# Mutating an antibody Fv against truncated hemoglobin GlbN

The target is the bacterial group 1 truncated hemoglobin GlbN: MVALIALGSHTAFAQGKTEEKQASLYERLGGLAPISVVVSDFIDALVPDAVLNANPAIDAARKRVPAPYLKYHVTALVCQATGGPCQYHGRTMKEAHAHLNITEREWDRMVTIFKEILAKHNVPVKETEELLAIVGSTKADIVVAKSGK

The starting Fv, numbered sequentially along each chain: VH: EVQLQESGPSLVKPSQTLSLTCSVTGDEVRRGKWSWIRKFPGNKLEYMGYISELGFTIYHPSLKSRISITRDTSKNQYYLQLNSVTTEDTATYYCASGLGEVWGAGTTVTVSS VL: DIVLTQSPATLSVTPGDSVSLSCRASQSVGNNLHWYQQKSHESPRLLIKYANKLQSGIPSRFSGSGSGTDFTLSINSVETEDFGMYFCQQEEYFPITFGGGTKLEIK

Modelled complex:
């Protein structure tokens, strides 16, 4: 399962930002170590999920993509998307998910798992909403429009 | 000026589904967050959940298996559905803008045989 | 869940008195603590957000203070329309929770 979180772009049109010194979402989440723990737990919940694995393309991807590789890349992606110092070098969300035939139901299942993991880690309300907005920005690139099941 | 008004049944039988509608005027349901909150006999308030401007829902963990919050932007309404009710779900139900900015008038729902 | 403990449960005062209502959180909620008023047969009304931000249309005799775990709502010179229930609410962590309320009553 290669899903998930991408940031279309976190580039700040913000150069015109006079916005001041608010801590980045990365900093408010506690930096790389806590982010990596959250991502690790998320991938550990996602990979064995029976609803997602009922999709044959997702199930087959289990054999191609080792869980540690997923954890590394998803951690880098979240780190970058939240304003941290990492650079994500993997494929775009569209490219990484193009062959998986991901439906709305599978998207919703992934989001449900993500919310459960964030709750387990006591991520505050504001940071949860910001993370969900980041995840939501990728939906159009990941979900196949139409007749899933 | 945002105004919210709840509508739905005042009496529901145990094991049935409680369905409420919040009609919103003065703002658009597609923008912002929209909440359901209930007040039990004895003045205890419980934040049931909300739907965000992006359509994500957040629910109270104790209700997560039974609650659904949805919206219809063309009608400028959003909805509460609470399945498998018991007498302990008897309360005054409020819809609210944001996470509690402006509240509706409230509707009292009794769950009884 | 974060428990908000409000004290006193009931506060009896004469109009003109100044009062303070306490809300204590079981763990820090930063400044994400809000105050509501609910008069008899009315809906709750937001008074203060973020511990100390007085909302538009709320009389200046209301003020809020505190951060972390200890919060206070103050009313300078209580007026007859101020009697009713007061609730605090935290919005820092899920689930969002309310305090049990303080009833402000005459006499």
């Amino acid at each position: 399962m290669v899903a998930l979180i991408a940031l279309g772009s976190h580039t700040a049109f913000a150069q015109g930002k006079t916005e001041e010194k608010q801590a980045s979402l990365y900093e408010r989440l506690g930096g790389l170590a806590p982010i990596s723990v959250v991502v690790s737990d998320f991938i550990d919940a996602l990979v064995p999920d029976a609803v997602l694995n009922a999709n044959p393309a997702i199930d087959a991807a289990r054999k191609r993509v080792p869980a540690p590789y997923l954890k590394y890349h998803v951690t880098a992606l979240v780190c970058q998307a939240t304003g941290g110092p990492c650079q994500y070098h993997g494929r775009t969300m569209k490219e990484a998910h193009a062959h998986l035939n991901i439906t709305e139901r599978e998207w919703d299942r992934m989001v449900t798992i993500f919310k459960e993991i964030l709750a387990k880690h006591n991520v505050p309300v504001k940071e949860t909403e910001e993370l969900l907005a980041i995840v939501g920005s990728t939906k159009a690139d990941i979900v196949v429009a139409k007749s899933g099941k | 000026e945002v105004q919210l008004q709840e509508s739905g049944p005042s009496l529901v039988k145990p094991s049935q589904t409680l369905s409420l509608t919040c009609s919103v005027t003065g703002d658009e349901v597609r923008r912002g967050k929209w909440s359901w909150i209930r007040k039990f006999p004895g003045n205890k308030l419980e934040y049931m959940g909300y739907i965000s401007e992006l359509g994500f829902t957040i629910y109270h963990p104790s209700l997560k298996s039974r609650i659904s919050i949805t919206r219809d932007t063309s009608k400028n309404q959003y909805y509460l559905q609470l399945n498998s009710v018991t007498t302990e779900d008897t309360a005054t139900y409020y819809c609210a803008s944001g996470l509690g900015e402006v509240w509706g008038a409230g509707t009292t729902v009794t769950v009884s045989s | 869940d974060i428990v908000l403990t409000q004290s006193p449960a009931t506060l009896s005062v004469t109009p003109g008195d100044s009062v303070s209502l306490s809300c204590r959180a079981s763990q820090s909620v930063g400044n994400n603590l809000h105050w509501y008023q609910q008069k008899s047969h009315e809906s709750p009304r937001l008074l203060i957000k973020y511990a100390n931000k007085l909302q538009s249309g709320i009389p200046s005799r209301f003020s809020g203070s505190g951060s972390g775990t200890d919060f206070t709502l103050s009313i300078n010179s209580v007026e007859t329309e101020d009697f009713g229930m007061y609730f605090c609410q935290q919005e820092e962590y899920f689930p969002i929770t309310f305090g049990g309320g303080t009833k402000l009553e005459i006499k």

Every structure and every change in binding here comes from computation, not measurement.

## CDR-L3 and CDR-H1

Here's the deal with light Y93V: it is predicted to bind far worse than the starting design, which remains the incumbent. Light Y93 lies against N122 and P124 in a target loop, and with valine the complex has no reliable pose. A short, branched side chain probably cannot replace the broad face that a ring offers a proline.

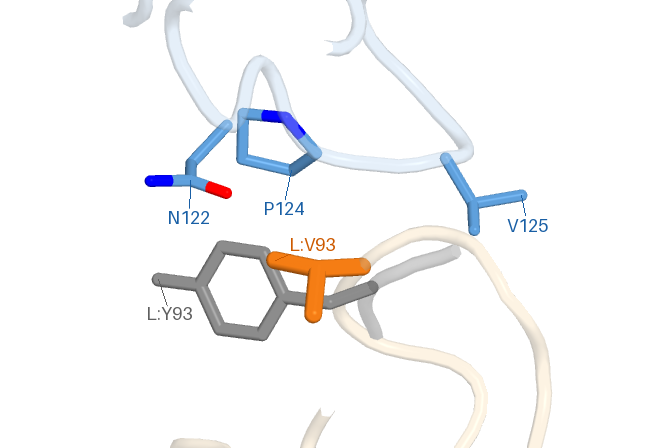
Light Y93V near target N122, P124 and V125, with the old side chain gray, the new one orange and target residues blue. In every panel, a dashed line is a polar contact in that particular model; some don't hold up in repeat predictions, and the text doesn't count them.

Versus the incumbent, heavy R30K + R31K + K33R is a far weaker predicted binder. Heavy R30 and R31 make no lasting target contact, while heavy K33 rests against target E129 and forms a salt bridge with it. The mutant cannot be placed confidently even though every charge is conserved. Position 33 is the natural suspect, but this mutant cannot separate the three mutations.

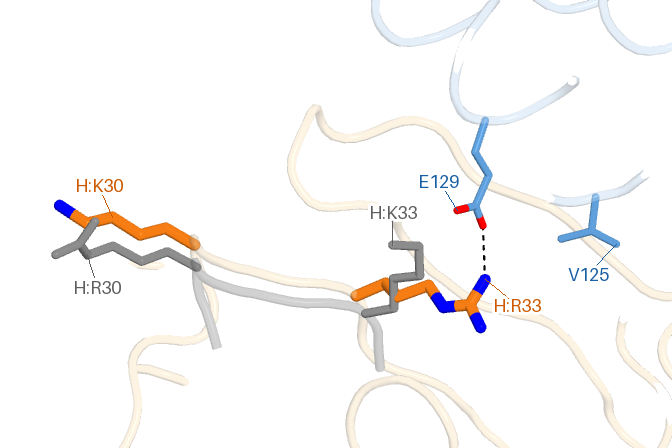
Heavy K33R and R30K, with target V125 and E129.

Make the mutation light F94Y, and predicted binding improves, giving a new incumbent. Both rings sit against target V125 and T128, so the contacts don't explain the gain. Tyrosine may keep the aromatic packing while its hydroxyl better suits a partly polar site.

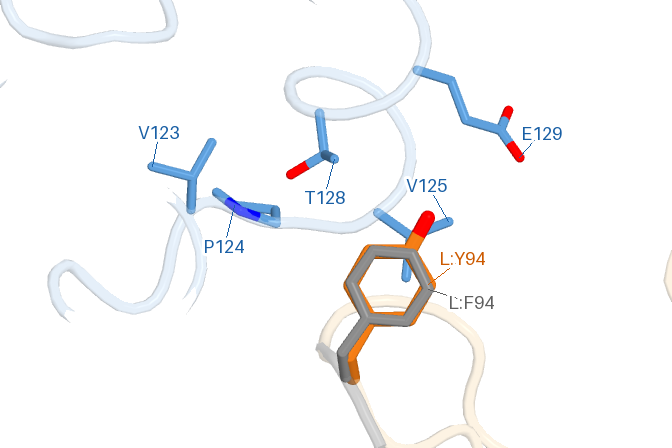
Light F94Y among target V123, P124, V125, T128 and E129.

## Around target V125 and E129

The story with heavy L99F is that it is predicted to bind about the same, so the incumbent stays. In CDR-H3, leucine only grazes target V125 and E129, whereas phenylalanine settles against V125. A fuller hydrophobic contact does not automatically make a better design.

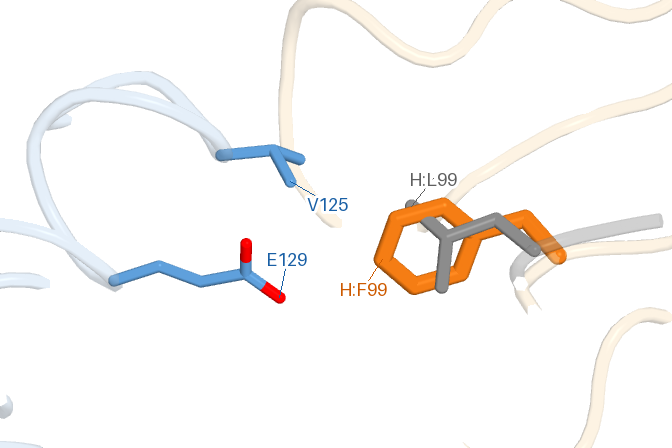
Heavy L99F beside target V125 and E129.

Next to the incumbent, heavy K33R alone is expected to be much the weaker binder. Arginine keeps the salt bridge to target E129 but loses lysine's packing against it. The binder's light E91 also ends up close to E129, and repulsion between those two carboxylates plausibly adds to the cost.

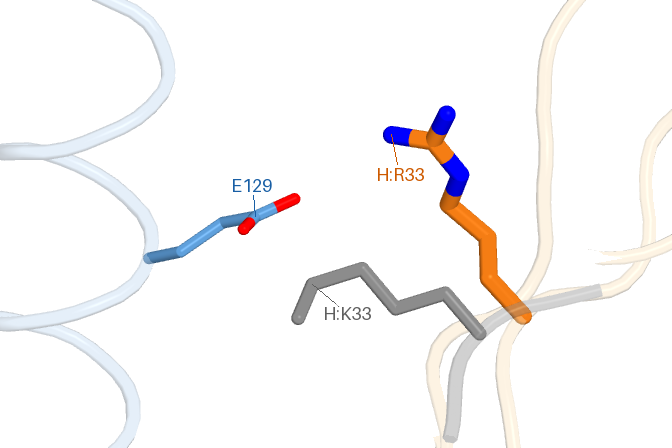
Heavy K33R beside target E129.

## CDR-L3 against target V125 and T128

Introduce heavy E28L + light E92Q + light Y94L, and computed binding declines. Heavy 28 has no stable target contact either way. Light 92 keeps its hydrogen bond to target V125, which runs backbone to backbone and so needs no particular side chain. Light L94 still meets target V125 and T128. Losing the ring may matter, but the mutations are confounded.

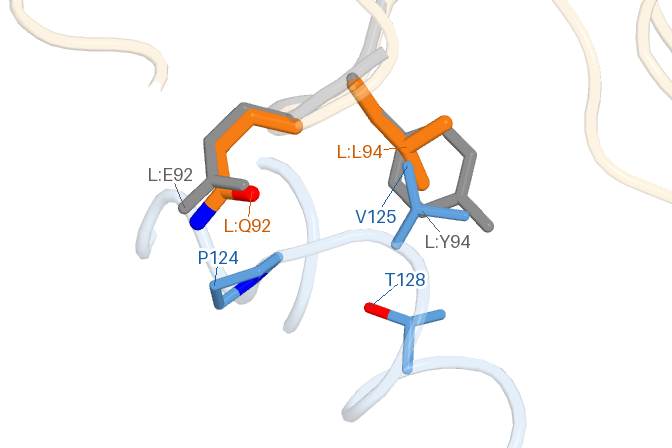
Light Y94L and E92Q with target P124, V125 and T128, the old binder laid onto the new pose.

As for light Y94M, it is predicted to bind far worse. Methionine holds on to target V125 but gives up T128. A flexible chain seems less able than a flat ring to span these neighbors on the helix.

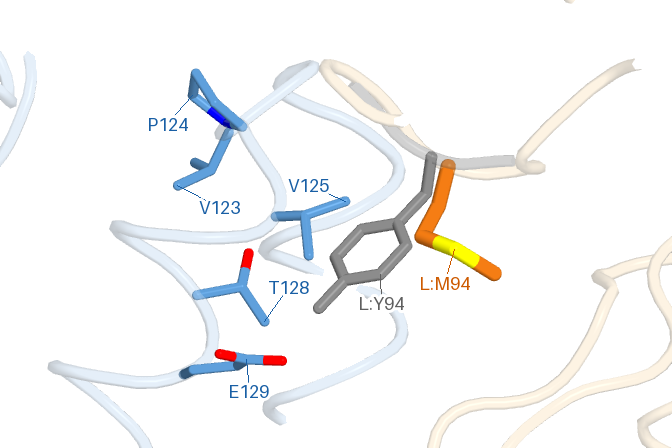
Light Y94M among target V123, P124, V125, T128 and E129.

Compared with the incumbent, light Y94I is modelled as a far weaker binder. Tyrosine covers target V125 and T128, but with isoleucine no dependable pose emerges. Hydrophobicity alone is apparently not enough, and branching next to the backbone may be the wrong shape here.

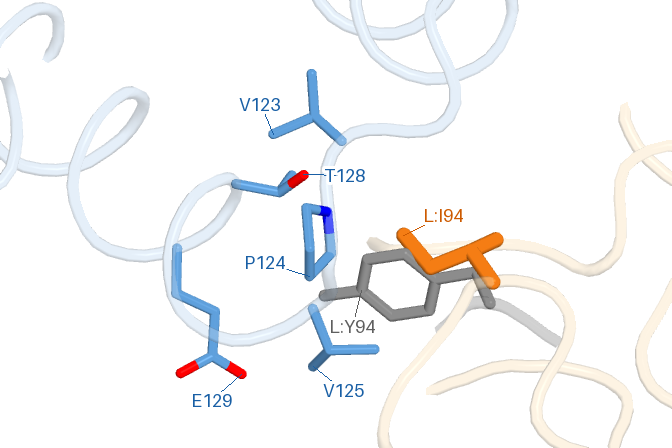
Light Y94I with target V123, P124, V125, T128 and E129.

## Both chains around target E129

Change the binder by heavy Y50S, and the predicted result is a steep decline. Heavy Y50, in CDR-H2, hydrogen-bonds to target E129 and leans against it, while the mutant has no convincing pose. Serine also carries a hydroxyl, but is probably too short to deliver it to the carboxylate.

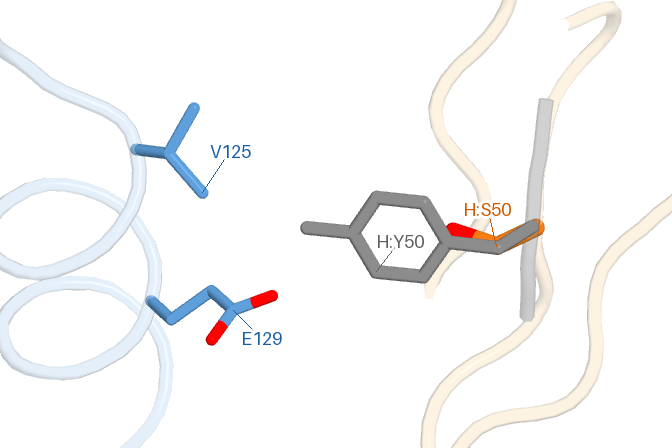
Heavy Y50S with target V125 and E129, the mutant laid onto the earlier design's pose.

Here's how heavy K33H + heavy Y50R + light E92W fares: it is predicted to bind far worse, with no trustworthy pose. It replaces both the salt bridge partner and the hydrogen bond donor of target E129, and adds bulk where the light backbone meets target V125. Any of these could be responsible.

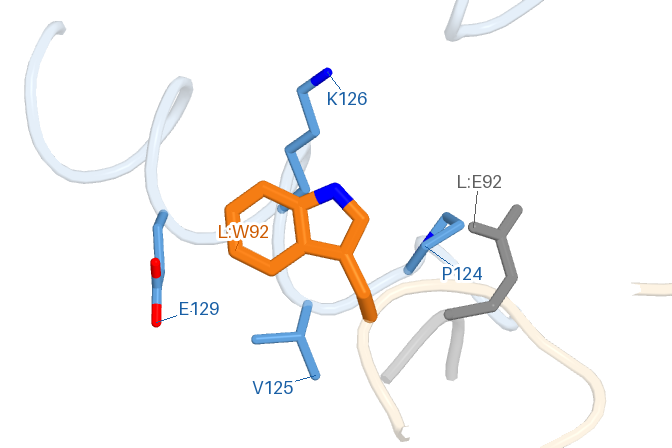
Light E92W near target P124, V125, K126 and E129.

Versus the incumbent, heavy K33R + heavy L99F + light E91R is the stronger predicted binder, and all three mutations carry forward. Heavy R33 both forms the salt bridge and packs against target E129. Heavy F99 rests on target V125, which light 91 only brushes before and after.

Recall that K33R alone is very costly and L99F alone is neutral. A reasonable inference is that replacing light E91 removes the negative charge crowding E129 and lets arginine work, although E91R is not tested by itself.

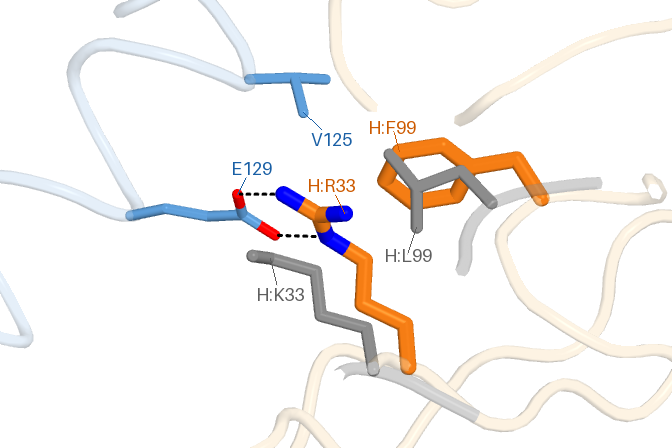
Heavy K33R and L99F beside target V125 and E129.

## CDR-L3 and the edge of CDR-H1

Put in light Y94T, and predicted binding drops sharply. The tyrosine's packing on target V125 and T128 gives way to a complex that cannot be modelled with confidence. Threonine branches like isoleucine and is smaller still, so it probably leaves that surface uncovered.

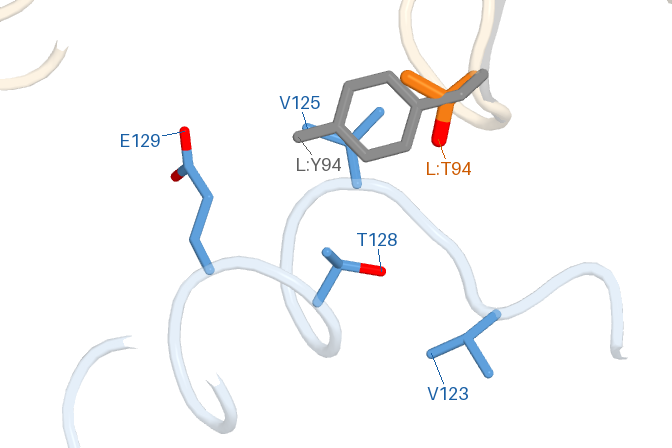
Light Y94T with target V123, V125, T128 and E129, the mutant laid onto the earlier design's pose.

The deal with heavy R30T is that it is predicted to bind better, and it becomes the incumbent. Neither residue touches the target consistently, so contacts offer no explanation. An effect on CDR-H1 shape or overall charge is possible.

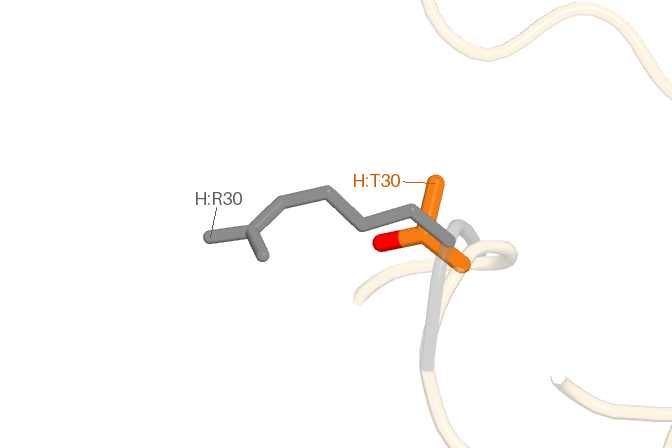
Heavy R30T, with no target residue close enough to draw.

Against that incumbent, light Y94L is expected to be the weaker binder. Leucine still reaches both target V125 and T128, which may be why it costs less than methionine, isoleucine or threonine. Isolated this time, it supports a preference for a ring.

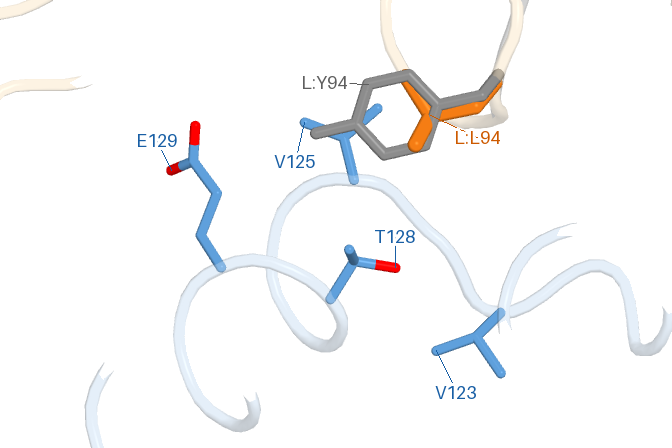
Light Y94L with target V123, V125, T128 and E129.

Swap in light R91Y, and computed binding is essentially unchanged, so arginine stays. Either residue only skims target V125. Since neutral tyrosine does as well, what matters here is probably the absence of glutamate rather than a positive charge.

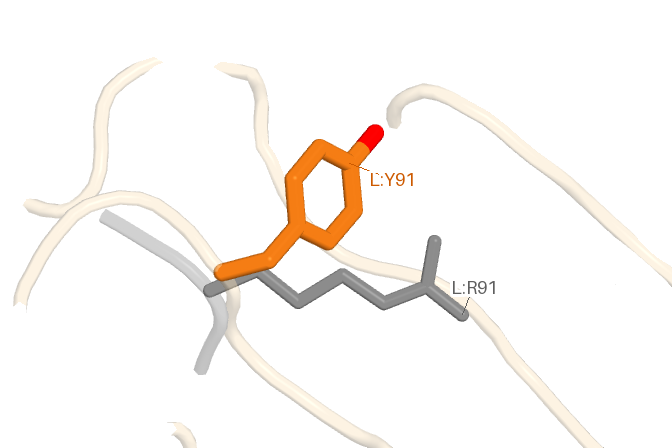
Light R91Y, with no target residue near enough to show.

## CDR-H2 against target V111 and L132

With heavy F56K, the prediction is much worse binding. Heavy F56 lies on target V111 and L132, and the mutant finds no settled pose. Lysine likely pays twice, losing the ring's packing and bringing a charge to a nonpolar patch.

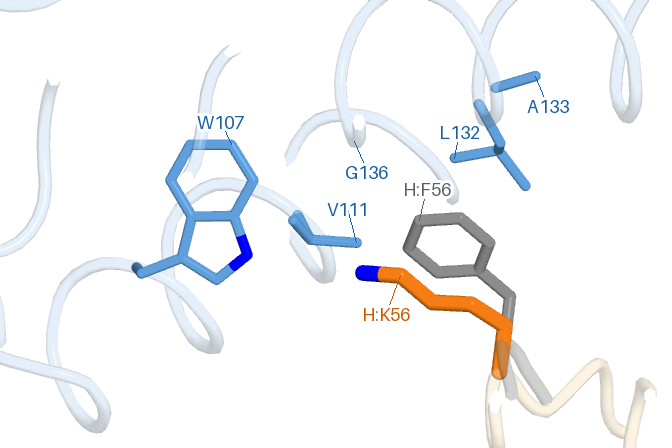
Heavy F56K with target W107, V111, L132, A133 and G136, the mutant laid onto the earlier design's pose.

## The whole interface

The best design carries heavy R30T + K33R + L99F and light E91R + F94Y. It is predicted to bind far better than the start, with a confidently modelled interface.

Its sequence: VH: EVQLQESGPSLVKPSQTLSLTCSVTGDEVTRGRWSWIRKFPGNKLEYMGYISELGFTIYHPSLKSRISITRDTSKNQYYLQLNSVTTEDTATYYCASGFGEVWGAGTTVTVSS VL: DIVLTQSPATLSVTPGDSVSLSCRASQSVGNNLHWYQQKSHESPRLLIKYANKLQSGIPSRFSGSGSGTDFTLSINSVETEDFGMYFCQQREYYPITFGGGTKLEIK

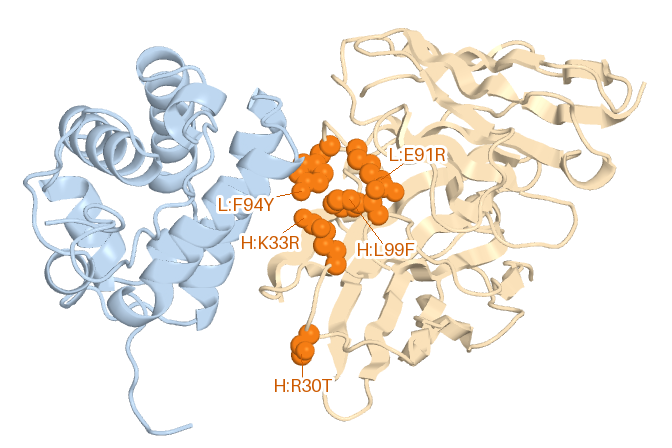
The final complex, with the target pale blue, the binder pale orange and side chains that differ from the start as orange spheres.

The predictions favor aromatic side chains at three places: light Y93 on target P124, light Y94 across target V125 and T128, and heavy F56 on target V111 and L132. At light 94, tyrosine beats phenylalanine and every nonaromatic residue tried.

For target E129, they favor a positive partner at heavy 33 and a long hydrogen bond donor, tyrosine, at heavy 50. Arginine at heavy 33 is favored only in designs that also have heavy F99 and a nonacidic light 91. Just off the interface, threonine is preferred to arginine at heavy 30.

The modelled interface also retains heavy L54 against target A133, a salt bridge from heavy K64 to target E116, and backbone hydrogen bonds from heavy T57 to target K115 and from light E92 to target V125, though none is tested in isolation.

On these predictions, avoid trading the interface rings for small, branched or flexible side chains, putting lysine on the target's V111/L132 patch, or letting a binder carboxylate crowd target E129.